Scientist: The target is a Tfx family DNA-binding protein from Thermoprotei: MSREHKYGLLSERQYKVLKMRIMGYTQEEIAKIMNTSRSNISIIEKNAWKNIRIALKTLDVYKEMFSIEKMIIKPSTHTLDIPRIIFEKADELGIKLKINLPYIQALLHIKADKCIKRRRVVRPIQIMILRDGDIEIRCENEDSLDEKI

The starting minibinder is: SAEEELLEELEDISARLLDFILENYVGRKHSKLSPEREAEFRHYAAIWDRIEDAIDALRERLA

Folding the sequences together gives this model.
Amino acid sequence: MSREHKYGLLSERQYKVLKMRIMGYTQEEIAKIMNTSRSNISIIEKNAWKNIRIALKTLDVYKEMFSIEKMIIKPSTHTLDIPRIIFEKADELGIKLKINLPYIQALLHIKADKCIKRRRVVRPIQIMILRDGDIEIRCENEDSLDEKI
Amino acid sequence: SAEEELLEELEDISARLLDFILENYVGRKHSKLSPEREAEFRHYAAIWDRIEDAIDALRERLA
Repeated sequence: MSREHKYGLLSERQYKVLKMRIMGYTQEEIAKIMNTSRSNISIIEKNAWKNIRIALKTLDVYKEMFSIEKMIIKPSTHTLDIPRIIFEKADELGIKLKINLPYIQALLHIKADKCIKRRRVVRPIQIMILRDGDIEIRCENEDSLDEKI
Repeated sequence: SAEEELLEELEDISARLLDFILENYVGRKHSKLSPEREAEFRHYAAIWDRIEDAIDALRERLA
């Protein structure tokens, strides 16, 4: 029970293996460090990535279940308008947002940077208002995936 | 340099103008503006945009 909370869905061994892989260690090197076979490390890593993919999918499904309003912010919109649009919609829906203006600005910077240029929206931004008063912001970039990572 | 001093001053002016805009036109209590207040917001936002464009240009020259 306590281990399941510390690393989410990852076991301690899964976390250690992933951390070392991200730092550039080979499976063979990790096997030596952890006093086990390379094939065992391969299995641990495979299962660790599977758990990560499931967690990410679960989070996506959860956010979609609890989205009660979806908005598209059109290109040419000024970035200063975006918080007002969110607040107006929440007021219209009678929803008490649990987030504030600085949070919205931070989330736009983190999640929508590629859709904003010179204080203007240049590609559509999806904003979801969630049932619990949180929001989610999504931005599709022109190059959404660099397959060689 | 004179350009570095100008950049610092413009950054200060930009930050103060942005704070003013956020406090008076953008925060939660300002989600719905009268037409007169909307025009004021647009005026100040346009000024802020021009200051930010000047800051961007100076940063490019100094990079």

How does it sit?

Colleague: Two helices and their connecting loop meet the target. Binder L22 and V26 rest against target L101, while the loop reaches target R84, F87, E88 and D91. The second helix lays F41 and W48 on target L80 and pairs D49, D53 and D56 with target R119. All structures and outcomes here are computed predictions, not measurements.

Scientist: Does the binder attach better after D49S?

Colleague: No, it is predicted to attach less well. Serine keeps the hydrogen bond to target H78 but loses the salt bridges to target R119 and R120. Despite some new contacts elsewhere, the negative charge seems to be missed.

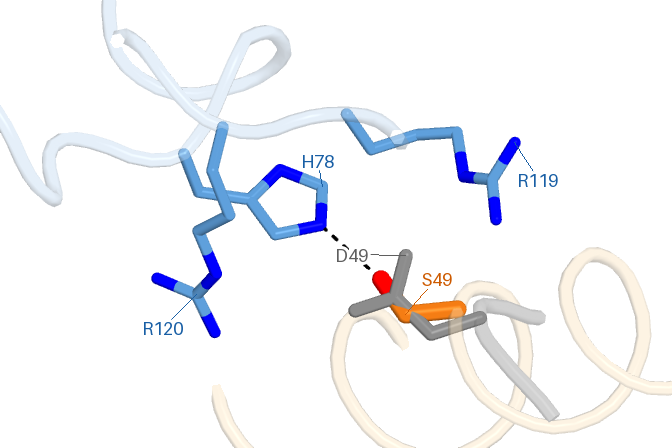
D49S beside target H78, R119 and R120, with the old side chain gray, the new one orange and target residues blue. Each close-up shows one of several predicted models, with close polar atoms joined by dashes; the text follows the consensus of the predictions, so the two can differ.

Scientist: Could Y25D+L33M weaken the interaction?

Colleague: Yes, it likely weakens it greatly, and no reliable pose emerges. In the parent sequence, Y25 grazes target R84 and L33 packs against it. Losing the ring or loosening the leucine's fit could be responsible.

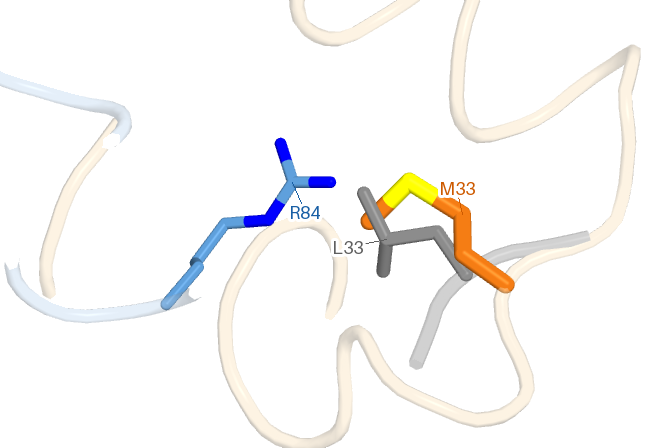
L33M near target R84, overlaid on the earlier pose.

Scientist: Judge R42F+D53K+D56E: does binding drop?

Colleague: Yes, predicted binding drops steeply, leaving the pose uncertain. Phenylalanine cannot replace R42's salt bridge to target D81, and D53K turns a partner of target R119 into a like charge. D56E keeps its charge, but the three effects cannot be separated.

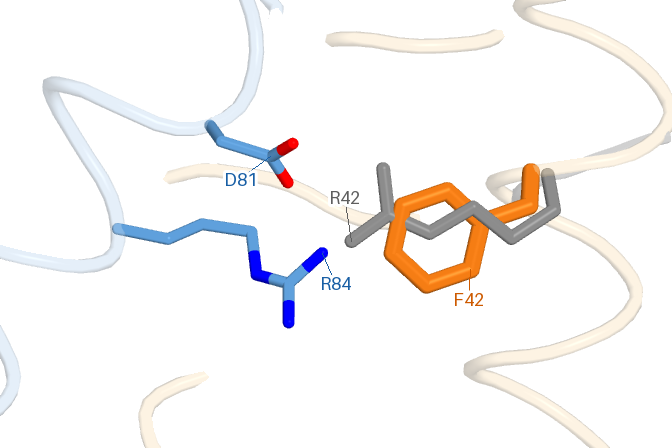
R42F near target D81 and R84, overlaid on the earlier pose.

Scientist: Is binding worse or better with S31E+E52A?

Colleague: Worse, in the prediction. S31 lay against target F87 and E88 and hydrogen-bonded to D91. Glutamate makes no lasting contact, perhaps repelled by those two acids, and binder L33 also leaves target R84. A52 still touches target R119, though without a charge.

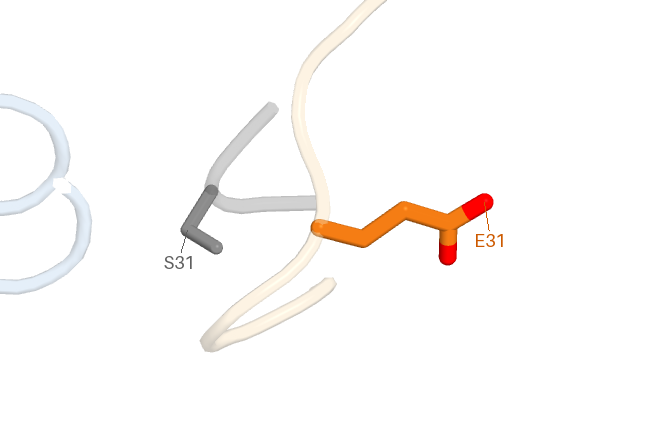
S31E, with the old binder overlaid on the new pose and no target residue close enough to draw.

Scientist: Does L18I+D53E+D56N bind less or more avidly than the parent sequence?

Colleague: Less avidly, as modelled. I18 sits more snugly on target L80, but the longer E53 and neutral N56 both lose their salt bridges to target R119. That suggests reach matters as well as charge.

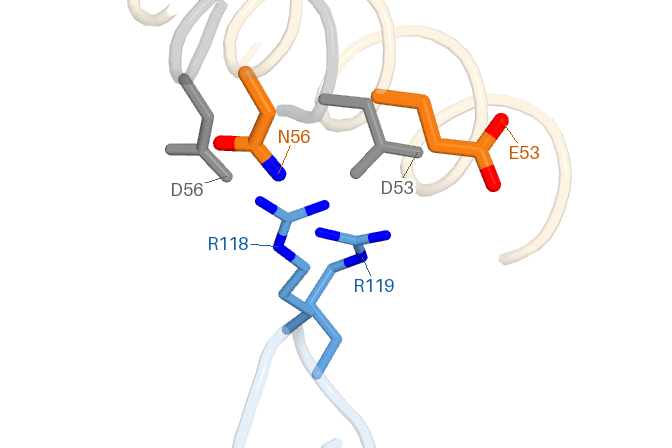
D53E and D56N near target R118 and R119.

Scientist: Does G27M+L33Q+D49A do anything to binding?

Colleague: Yes, it should weaken it severely, and the model finds no convincing pose. Alanine cannot make D49's bonds to target H78, R119 and R120. Glutamine replaces a hydrophobic contact with target R84, and methionine adds bulk to the loop near target F87 and L101. Any could contribute.

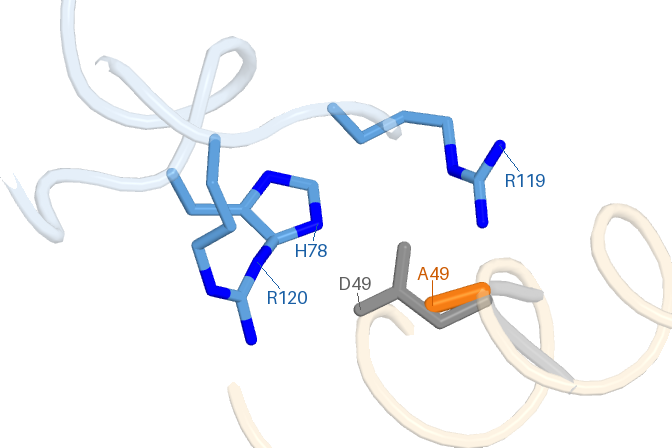
D49A near target H78, R119 and R120, overlaid on the earlier pose.

Scientist: Does Y25W+H30Q+W48D attach better?

Colleague: No, it is expected to attach far less well, with no trustworthy pose. Y25 and H30 only brushed target R84, whereas W48 spanned target H78, L80 and R119. Swapping that broad ring for a small acid is the likeliest cause, though it is not tested alone.

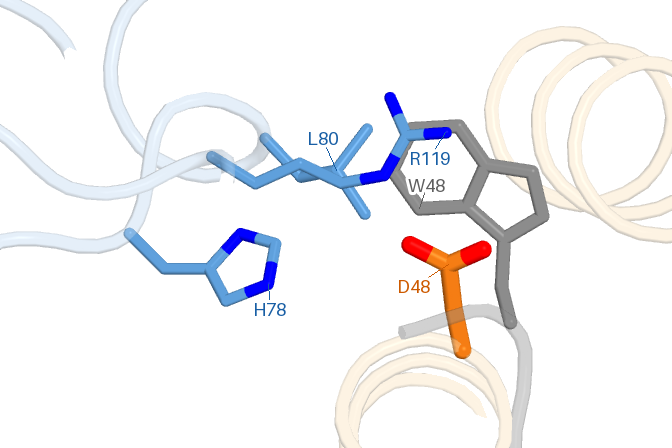
W48D with target H78, L80 and R119.

Scientist: Could S31A+A45V weaken the interaction?

Colleague: Unlikely; the prediction is that it strengthens it. A31 gives up the hydrogen bond to target D91 but stays against F87 and E88. The larger V45 packs against target H78, which alanine only skimmed, and binder L18 settles onto target L80. Closer nonpolar packing may explain the gain. This mutant becomes the parent sequence.

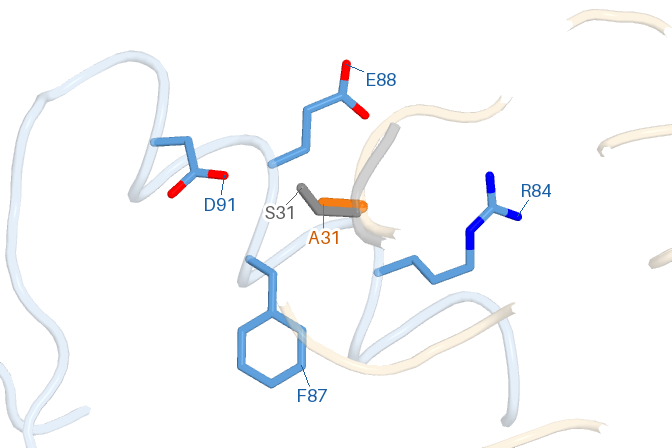
S31A with target R84, F87, E88 and D91.

Scientist: Judge A46G: does binding drop?

Colleague: No, predicted binding holds steady. Neither residue at this second-helix position keeps contact with the target, so the lost methyl group seems dispensable. The parent sequence keeps alanine.

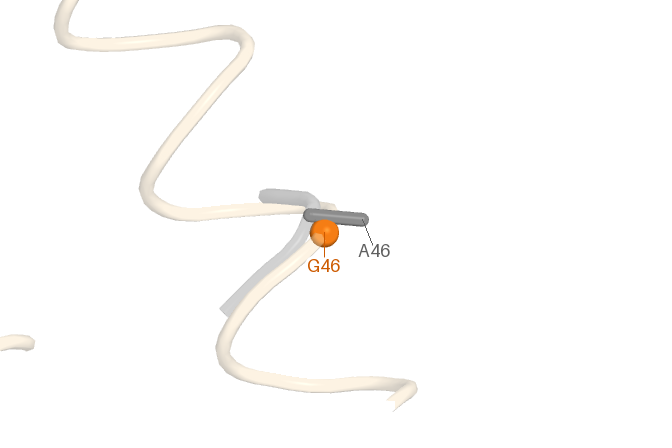
A46G, with no target residue close enough to draw.

Scientist: Is binding worse or better with L18E+A31S+D53Q?

Colleague: Much worse, by prediction. E18 abandons the hydrophobic contact with target L80 and merely grazes Q105, while neutral Q53 loses the salt bridge to target R119. S31 regains its hydrogen bond to target D91, which apparently cannot compensate.

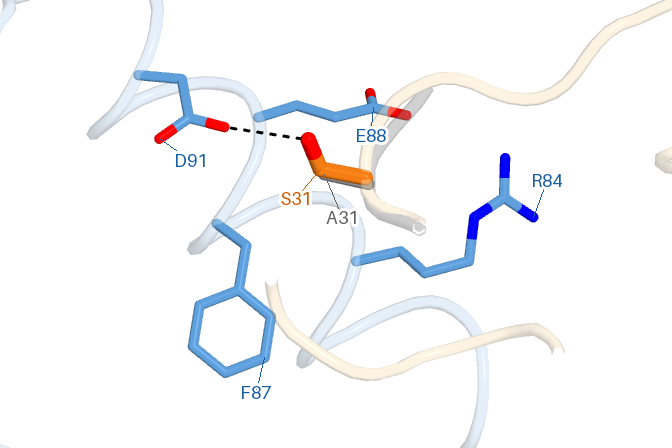
A31S with target R84, F87, E88 and D91.

Scientist: Does A31W bind less or more avidly?

Colleague: About equally avidly, as computed. Tryptophan extends the packing from target F87 and E88 to R84 and D91, and adds a backbone hydrogen bond with R84. Binder V26 loses touch with that arginine, so the changes may cancel. Alanine stays.

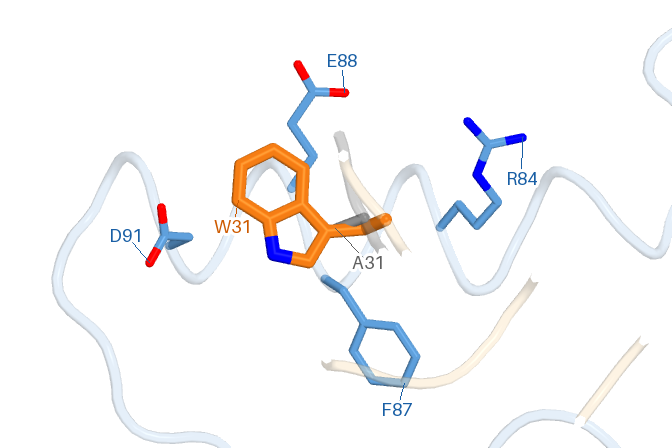
A31W with target R84, F87, E88 and D91.

Scientist: Does E38Q+D49N do anything to binding?

Colleague: Yes, it is predicted to weaken it sharply. Q38 escapes a like charge, target D81, but loses the salt bridge to target R84, and binder F41 slips off that arginine. N49 offers only hydrogen bonds to target H78 and R119. Amides appear to be poor substitutes for this pair of acids.

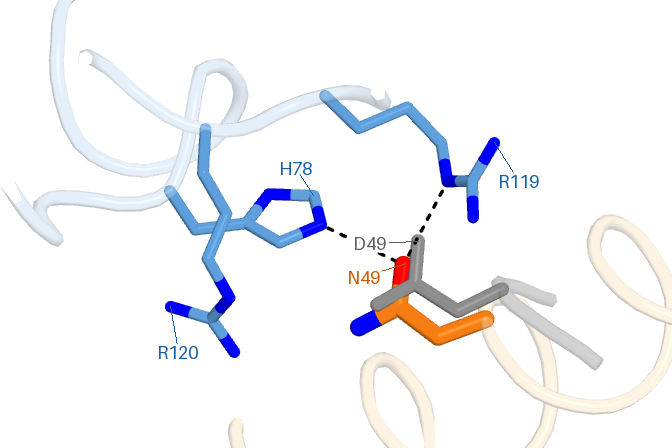
D49N near target H78, R119 and R120.

Scientist: Does the binder attach better after F41Y?

Colleague: Yes, it should attach better. Phenylalanine packed against target L80 and R84. Tyrosine keeps the R84 contact and hydrogen-bonds to both the backbone and side chain of target D81. The added hydroxyl is the only change, so those bonds probably explain the gain. Y41 joins the parent sequence.

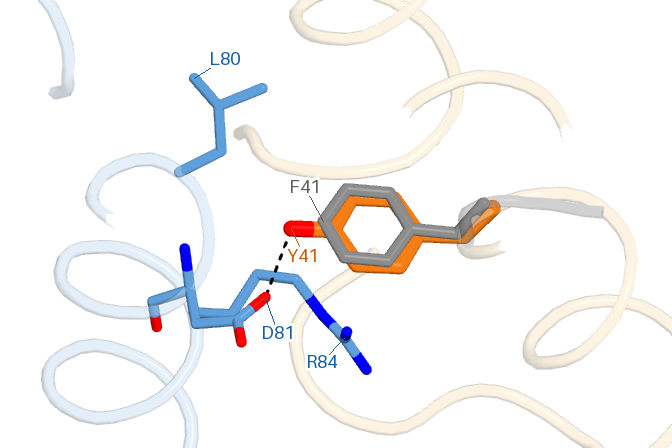
F41Y with target L80, D81 and R84.

Scientist: Could D49K+D56E weaken the interaction?

Colleague: Yes, it likely weakens it drastically, and no dependable pose remains. Lysine puts a positive charge where D49 paired with target R119 and R120, so repulsion is plausible. D56E lengthens another partner of R119, and its share is unclear.

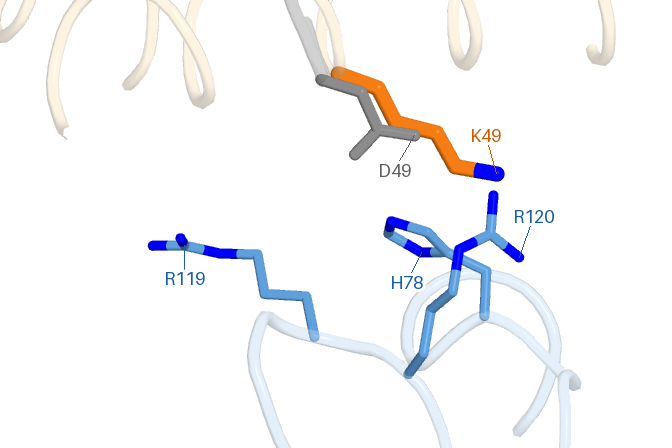
D49K near target H78, R119 and R120.

Scientist: Judge A31S+Y41F+R50E: does binding drop?

Colleague: Yes, it drops in the model. S31 recovers its bond to target D91, but F41 loses tyrosine's bonds to target D81. Position 50 has no stable target contact either way. The missing hydroxyl is a likely contributor, given the result for F41Y alone.

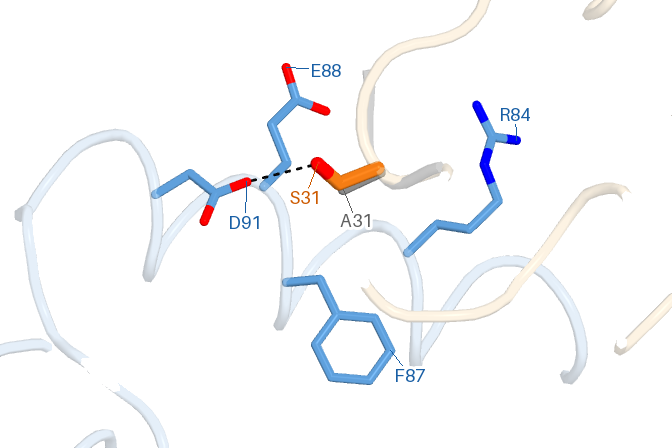
A31S beside target R84, F87, E88 and D91.

Scientist: Is binding worse or better with E3D+R28P+D56E?

Colleague: Better, as predicted, and all three mutations are kept. P28 packs against target F87, which arginine only brushed in the parent sequence, and may stiffen the loop. The longer E56 moves its salt bridge from target R119 to R118. Position 3 makes no lasting target contact. No single mutation can take the credit.

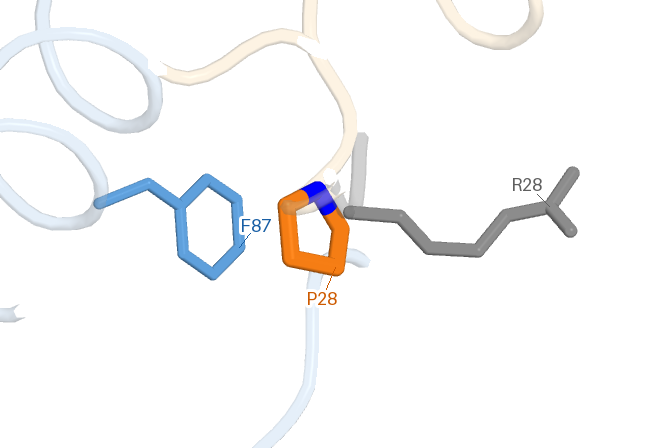
R28P beside target F87.

Scientist: Which design is best overall?

Colleague: That last mutant, which carries E3D+R28P+S31A+F41Y+A45V+D56E. It has a confident modelled interface and is predicted to bind far better than the start: SADEELLEELEDISARLLDFILENYVGPKHAKLSPEREAEYRHYVAIWDRIEDAIEALRERLA

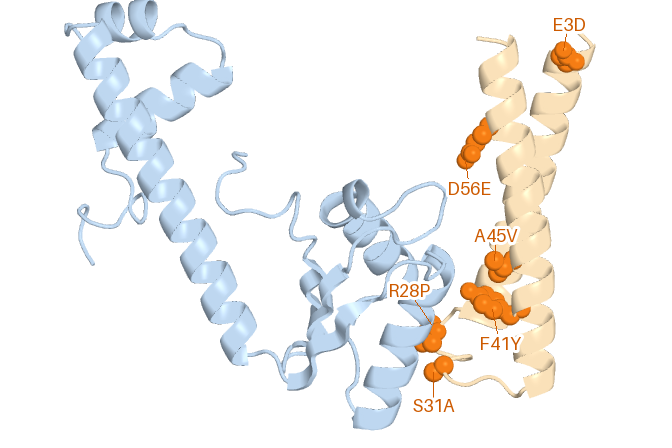
The final complex, with the target pale blue, the binder pale orange and side chains that differ from the start as orange spheres.

Scientist: What does this target want from a binder?

Colleague: The predictions favor acids at binder positions 49, 53 and 56, facing target R118, R119 and R120, with aspartate preferred at 49 and probably 53. They favor tyrosine at 41 to hydrogen-bond with target D81, flanked by E38 and R42 pairing with target R84 and D81.

Nonpolar side chains supply the rest: binder L18, V45 and W48 around target H78 and L80, L22 and V26 on target L101, L33 on target R84, and P28 and A31 on target F87. Extra bulk at 31 brings no predicted gain.

Avoid neutralizing or reversing the acids that face the target's arginines, and avoid introducing acids at binder positions 18, 31 or 48. The clearest evidence is for D49 and Y41, each tested alone; most other preferences are inferred from combined mutations or from contacts.